# Mutating a nanobody against CyaY

The target was CyaY from Gammaproteobacteria, a frataxin-family protein involved in iron-sulfur cluster assembly. The site spanned several strands and their neighboring loops and helical segments.

Target sequence: MTDSEFHQQVDELLISFEEIIDNSDVELDYENSNSILTLYCRDGSQIIMNKQAPLHQLWVATKANGHHFAFINDAWIDNRTQQELSQVLTEAVKNQGGENVSF

Starting nanobody: QVQLQESGGGLVQAGGSLRLSCAASGYTSSIFIMGWYRQAPGKEREFVAAIDDGGTTRYADSVKGRFTISRDNAKNTVYLQMNSLKPEDTAVYYCAAQEWFDGDELYWGQGTQVTVSS

The predicted pose of the binder on its target:
């Protein structure tokens, strides 16, 4: 994966998450500033997604954990837990505010 | 503003070793990622190695097995141990850093010259 391909994939991924939220009925505010996507959860906590561009990884901080996702076999996979990003994000939003949205 | 100071460059014969250092100062939050890029004459700047504050690393294929990146978080200093140097490793080596909450923007040092003679 080239640096340009990494940036494009992550940028498209974050836009897709915003679109999912926008098309849902959930109470979940977000802000994307300088390629950091922040979700403002109903319990007052945040979920923050930030590029680790030199590492070709996406860092995601939830209330419970920090996750480092690498793009493996067409999926974003946490190298410690083997969890997929969509699952982690879906569970974190539910846990941090009770909103049900599938990413 | 983050400032990066490289050191350890120089002239070395092929097969030799050098160790580069880069110290960060002027940061307002933790330095998230530190790394090294290089630029040979007439070429684009290219990735060499990077390390995060937890020790996760990435290397360019051209340097795997020869170069080792390491980091002292207490000093916000990154090191590049370069072994088995080849003439094609000749370049200006730039330190790079990513501060937490600056998005994907990198801070750059002024560079240190590495010259590998045959």
């Amino acid at each position: 994966m080239t640096d340009s391909e990494f940036h494009q994939q992550v940028d498209e991924l974050l836009i897709s998450f915003e679109e999912i939220i926008d098309n849902s009925d959930v109470e979940l505010d977000y802000e994307n500033s300088n390629s950091i996507l922040t979700l403002y959860c109903r319990d007052g906590s945040q979920i923050i997604m930030n590029k680790q561009a030199p590492l070709h990884q996406l860092w995601v901080a939830t209330k419970a954990n920090g996750h480092h996702f690498a793009f493996i076999n067409d999926a974003w996979i946490d190298n410690r837990t083997q969890q997929e990003l969509s699952q982690v994000l879906t569970e974190a939003v539910k846990n941090q505010g009770g909103e049900n949205v599938s990413f | 503003q983050v400032q990066l100071q490289e050191s350890g460059g120089g002239l070395v014969q092929a097969g030799g070793s050098l160790r580069l250092s880069c110290a960060a100062s002027g940061y307002t939050s933790s330095i998230f990622i530190m790394g090294w890029y290089r630029q040979a004459p007439g070429k684009e700047r290219e990735f060499v190695a990077a390390i995060d504050d937890g020790g996760t690393t990435r290397y360019a294929d051209s340097v795997k097995g020869r170069f080792t990146i390491s980091r002292d978080n207490a000093k916000n200093t990154v090191y590049l141990q370069m072994n088995s140097l080849k003439p094609e490793d000749t370049a200006v080596y730039y330190c790079a850093a990513q501060e937490w909450f600056d998005g994907d923007e990198l801070y750059w040092g002024q560079g240190t010259q590495v010259t590998v003679s045959s």

All structures and outcomes here are computational predictions, not assay results. Residues are numbered sequentially along each chain, without an antibody numbering scheme.

The nanobody began with all three CDR loops and framework residue F47 in contact with the target. Each variant was made from the best design so far and compared with it.

## 1. I33L

In the I33L variant, predicted recognition of the target was poorer. In CDR1, I33 had packed against the target's Q52, P54 and L55, but the leucine version gave no reliable pose. Leucine branches farther from the backbone than isoleucine, so shape may have mattered here. I33 stayed.

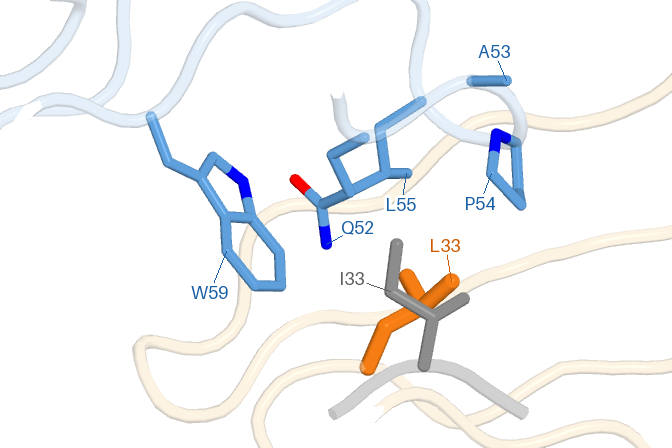
I33L near target Q52, P54 and L55, with the old side chain gray, the new one orange and target residues blue. Dashes in these pictures mark polar contacts in a single prediction; the description keeps to bonds found in a majority of the models.

## 2. W100Y

When W100Y was modeled, the complex was stabilized. Both aromatic side chains at this CDR3 position lay against target W59. The binder's F101 now reached W59 too, while its D104 lost contact with target H7. The smaller ring may have let the loop settle differently. Y100 was carried forward.

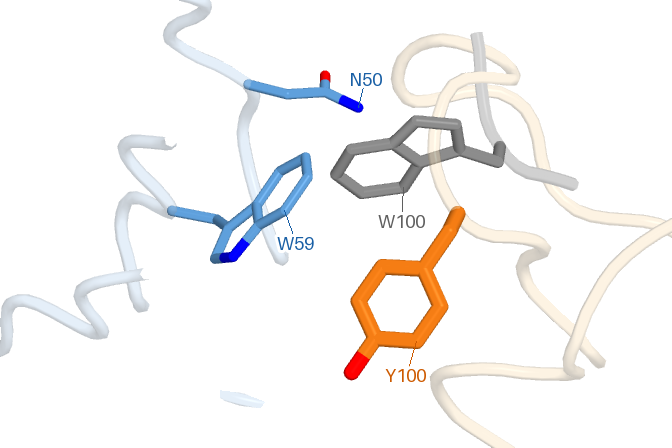
W100Y with target N50 and W59.

## 3. R58Q

R58Q made the binder stick much less tightly in the prediction. In CDR2, R58 had formed a salt bridge with target D3, hydrogen-bonded to H56 and the P54 backbone, and rested against L55 and H56. The variant could not be placed with confidence. Glutamine, shorter and neutral, probably could not serve all these partners, and R58 remained.

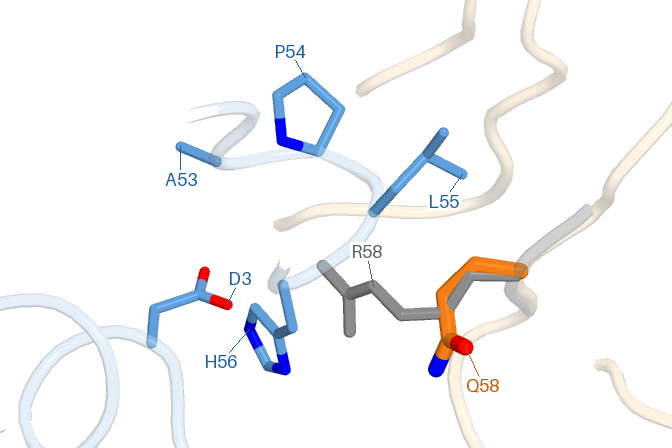
R58Q, overlaid on the earlier design's pose, with target D3, P54, L55 and H56.

## 4. I33V

Relative to the best design so far, I33V strengthened the predicted association. Valine still touched target Q52 and P54 but no longer L55, and the binder's D52 gained a hydrogen bond to target Q52. Trimming one carbon while keeping the branch near the backbone may have eased a tight fit. V33 was adopted.

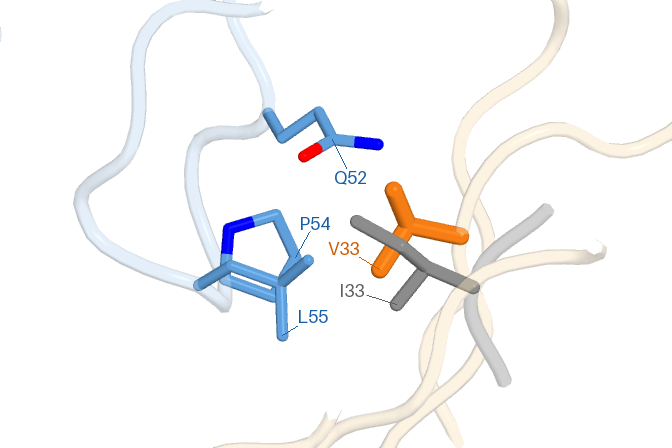
I33V beside target Q52, P54 and L55.

## 5. Q98H

Computed recognition was far poorer in the Q98H variant. In CDR3, Q98 had hydrogen-bonded to the backbone of target K51. Histidine instead touched and hydrogen-bonded to target Q52, which lost its bond to the binder's D52. The rigid ring apparently could not reproduce the flexible amide's backbone contact, so Q98 stayed.

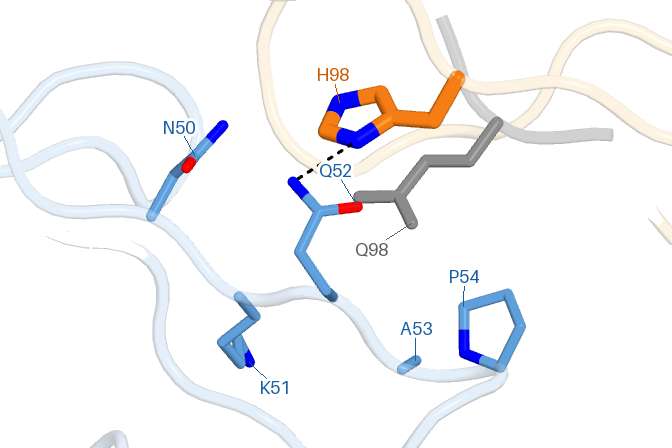
Q98H with target K51, Q52 and A53.

## 6. Q98H + D102N

Modeling Q98H + D102N gave a greatly destabilized complex. H98 again traded the target's K51 backbone for Q52, and the binder's V33 and D52 lost contacts with that glutamine, although its F32 reached target H68. CDR3 position 102 only grazed the target, at I36 before and at I36 and N50 after. D102N did not rescue Q98H, but its own effect was not isolated. Neither mutation was kept.

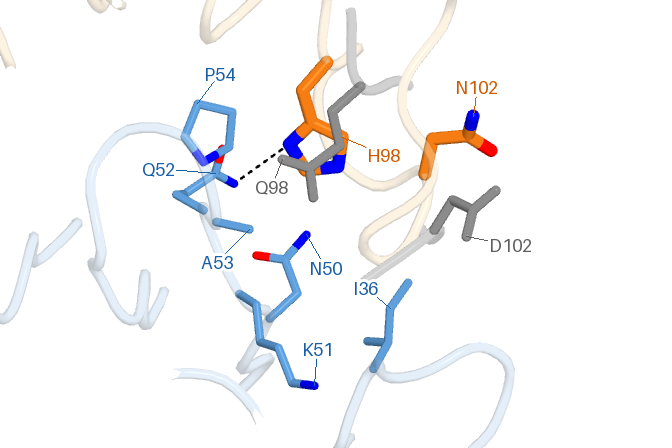
Q98H + D102N among target I36, N50, K51 and Q52.

## 7. D52E

Put simply, D52E was predicted to loosen the binder's hold. In CDR2, D52 had hydrogen-bonded to target Q52 and H68 while touching L55. Glutamate kept only the L55 contact. The charge was unchanged, so the extra carbon probably carried the carboxylate out of position. D52 was retained.

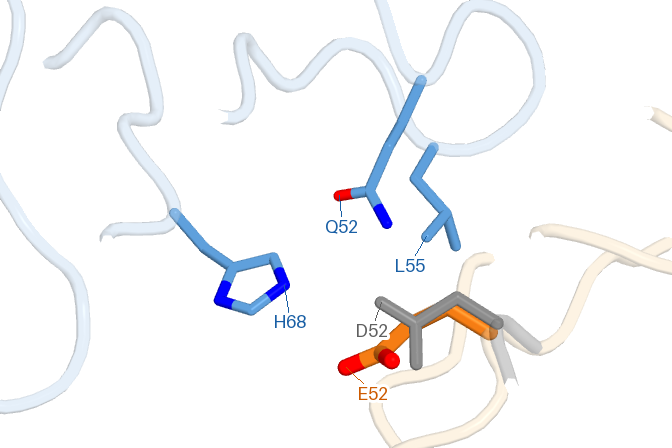
D52E with target Q52, L55 and H68.

## 8. F101E

Compared with the best design so far, F101E strengthened the modeled association. In CDR3, F101 had leaned on target I36, whereas E101 hydrogen-bonded through its backbone to N34, in a target loop. That bond did not involve the carboxylate, so the gain may have reflected a shift of CDR3 more than a need for negative charge. E101 was carried forward.

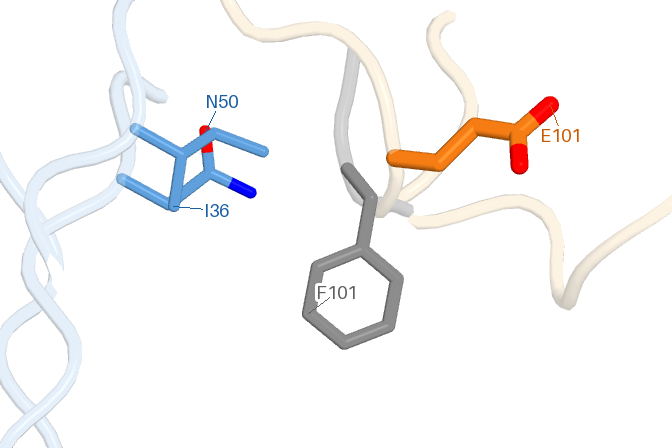
F101E near target I36 and N50.

## 9. V33N

In the V33N variant, predicted recognition was much poorer. Asparagine kept valine's contact with target P54 but lost Q52. The binder's T56 also left target L55 and H68, and its Q98 lost a bond to the A53 backbone. A regained salt bridge between binder R58 and target D3 did not compensate. A polar amide seemed ill suited to this packing role, and V33 stayed.

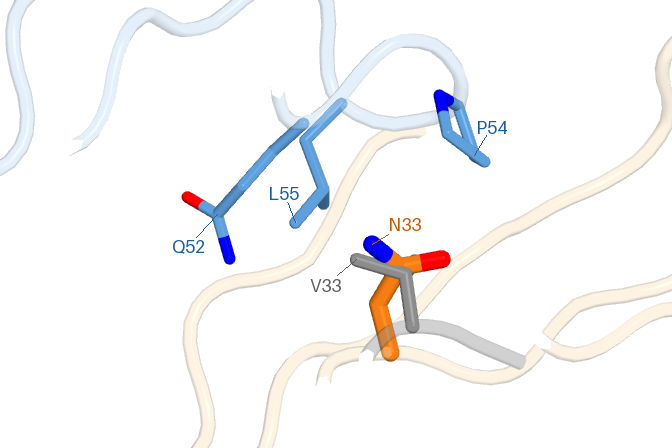
V33N beside target Q52, P54 and L55.

## 10. Q98F

When Q98F was modeled, the complex was strongly destabilized. Q98 had been hydrogen-bonding to the backbone of target K51 and A53, and the variant yielded no dependable pose. Phenylalanine is bulky and its side chain cannot make those bonds. Together with the histidine result, this suggested a need for a slender polar group. Q98 remained.

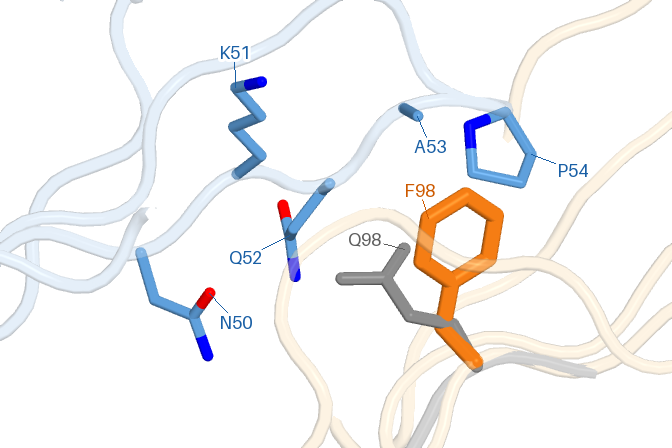
Q98F, superimposed on the earlier design's pose, with target K51, Q52 and A53.

## 11. V33T + R58L

V33T + R58L was predicted to make the binder stick far less tightly. V33 had touched target Q52 and P54, while R58 had bonded to the P54 backbone and lain against L55 and H56. The variant's placement was too uncertain to assign new contacts. Threonine added polarity at a packing position and leucine removed a hydrogen-bond donor, so either could have contributed. Both were discarded.

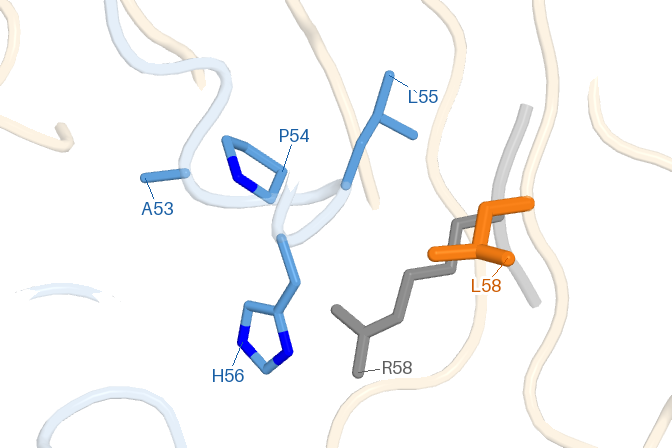
R58L with target P54, L55 and H56.

## 12. D104Y

Relative to the best design so far, D104Y weakened the computed association. In CDR3, D104 had a hydrogen bond to target S35 and a salt bridge with K51, but sat near the like-charged D11. Tyrosine removed that repulsion and packed against H7, S35 and K51 without either polar bond. The binder's E101 and G103 also lost backbone bonds to target N34. The ring may have displaced the loop, and D104 stayed.

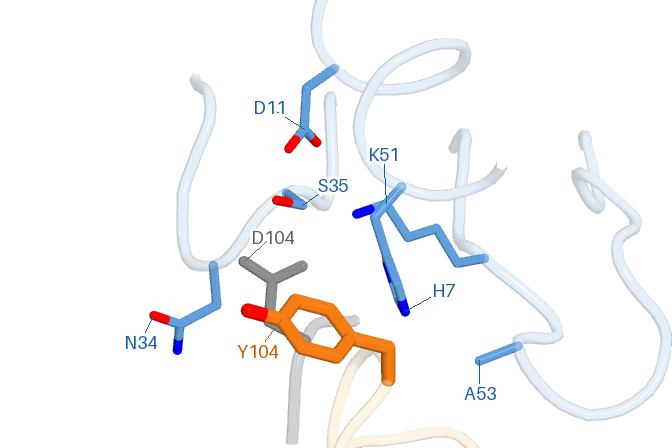
D104Y among target H7, D11, N34, S35 and K51.

## 13. Y100W

In the Y100W variant, predicted recognition was better. Tryptophan kept tyrosine's contact with target W59 and its backbone bond to N50, and its larger ring also covered I48 and N50. This reversed variant 2, but the binder now carried V33 and E101, which may have changed how the ring could sit. A preference found in one background can be worth retesting in another. W100 was reinstated.

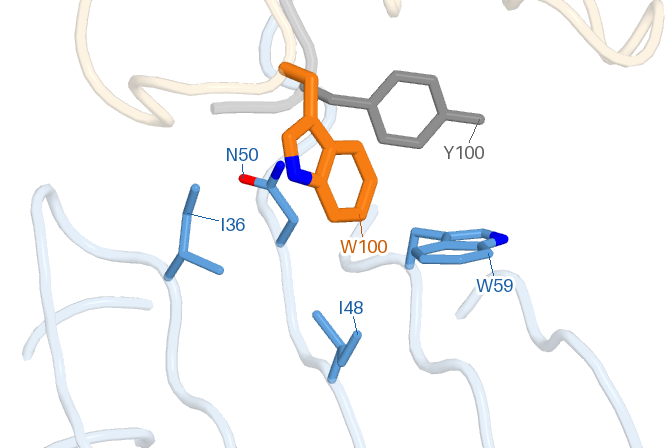
Y100W with target I48, N50 and W59.

## 14. T56N + D104N

When T56N + D104N was modeled, the complex was stabilized. In CDR2, N56 kept threonine's contact with target H68 and added hydrogen bonds to Q57 and N79. N104 hydrogen-bonded to target S35 and K51, giving up the salt bridge but avoiding a like charge near D11.

The binder's V33 and A50 gained packing on target L55, and its D52 on Q52, while its R58 and G103 lost bonds to target H56 and N34, respectively. Both amides plausibly suited their polar surroundings, though their contributions could not be separated. Both were kept.

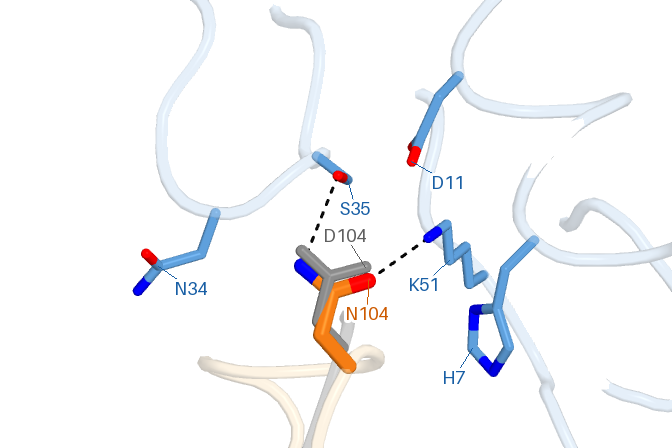
D104N with target D11, S35 and K51.

## 15. V33L

V33L greatly loosened the binder's predicted grip. Leucine touched the same target residues as valine, Q52, P54 and L55, and the binder's D52 lost its packing on Q52. So small a change in contacts hardly explained the drop, though a poor fit of leucine's shape would agree with variant 1. V33 was retained.

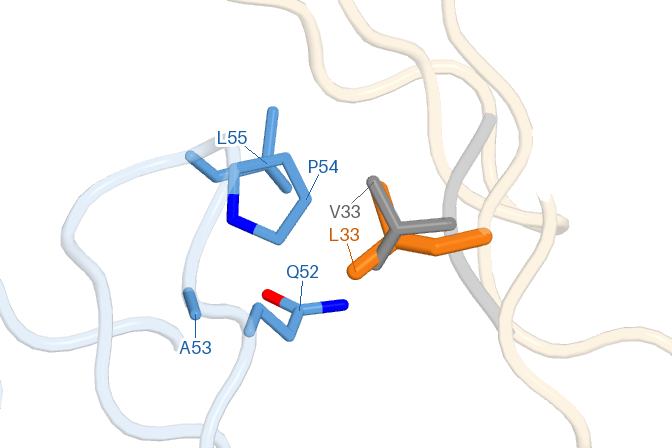
V33L beside target Q52, P54 and L55.

## 16. V33F

Against the best design so far, V33F sharply weakened the modeled association. Valine had nestled against target Q52, P54 and L55, whereas no trustworthy pose emerged with phenylalanine. The ring was probably too large for the space, and V33 stayed.

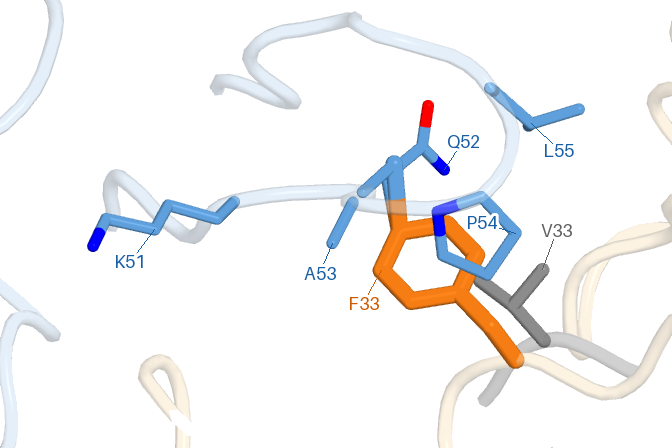
V33F with target Q52, P54 and L55.

## 17. F32I + N104Q

In the F32I + N104Q variant, computed recognition was far poorer. In CDR1, F32 had packed against target N50, Q52 and W59, but isoleucine only brushed N50 and K51. Q104 kept the hydrogen bonds to target S35 and K51 and added packing on S35. The binder's G103 regained its backbone bond to target N34, while its N56 lost the bond to N79. Losing the aromatic packing was a plausible cause, but neither mutation was tried alone. Neither was kept.

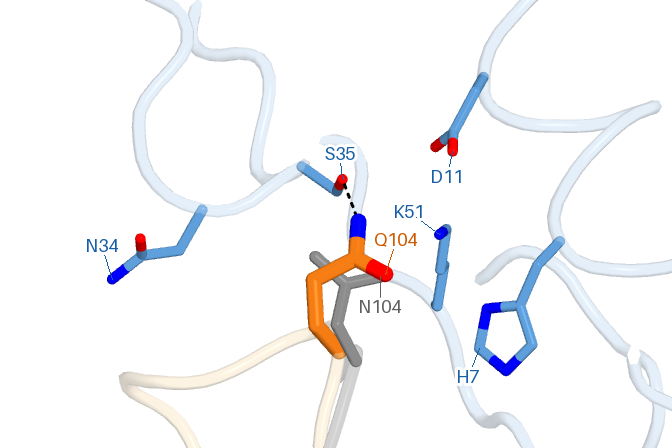
N104Q near target N34, S35 and K51.

## The resulting design

The best design overall was variant 14, which differed from the start by I33V + T56N + F101E + D104N. It was predicted to bind far better than the starting nanobody, with a confidently modeled interface.

Final sequence: QVQLQESGGGLVQAGGSLRLSCAASGYTSSIFVMGWYRQAPGKEREFVAAIDDGGNTRYADSVKGRFTISRDNAKNTVYLQMNSLKPEDTAVYYCAAQEWEDGNELYWGQGTQVTVSS

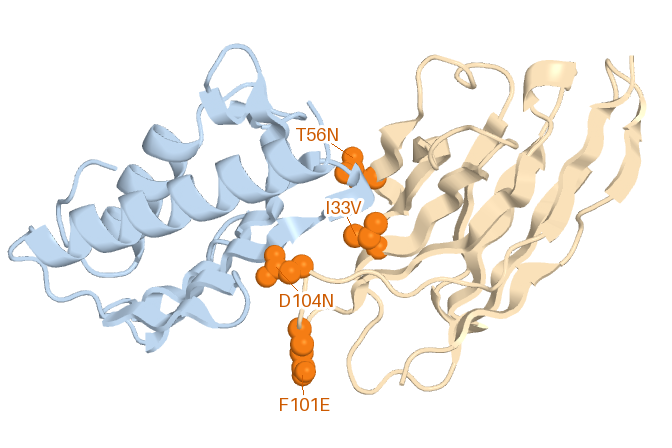
The whole final complex, with the target pale blue, the binder pale orange and side chains that differ from the start as orange spheres.

## What the predictions favor against CyaY

The target's stretch from N50 to H56 carried much of the interface. Against its Q52, P54 and L55, the predictions favored a small, nonpolar, beta-branched side chain at binder position 33, with valine ahead of isoleucine. The binder's F47, A50 and L106 also packed on P54 but were never varied.

Around this patch, the predictions favored polar groups of the proper reach on the binder: Q98 for the target's K51 and A53 backbone, R58 for the P54 backbone, and D52 for Q52 and H68. Target W59 was covered by the binder's aromatic F32 and W100, although the choice between tryptophan and tyrosine at 100 depended on the background. At the edges, glutamate beat phenylalanine at 101, and asparagines at 56 and 104 were favored as a pair.

The changes to avoid, by these predictions, were leucine, phenylalanine or asparagine at 33, rings at 98, glutamate at 52, tyrosine at 104 and replacement of R58. Replacing F32 also called for caution, though that evidence came only from a double mutation.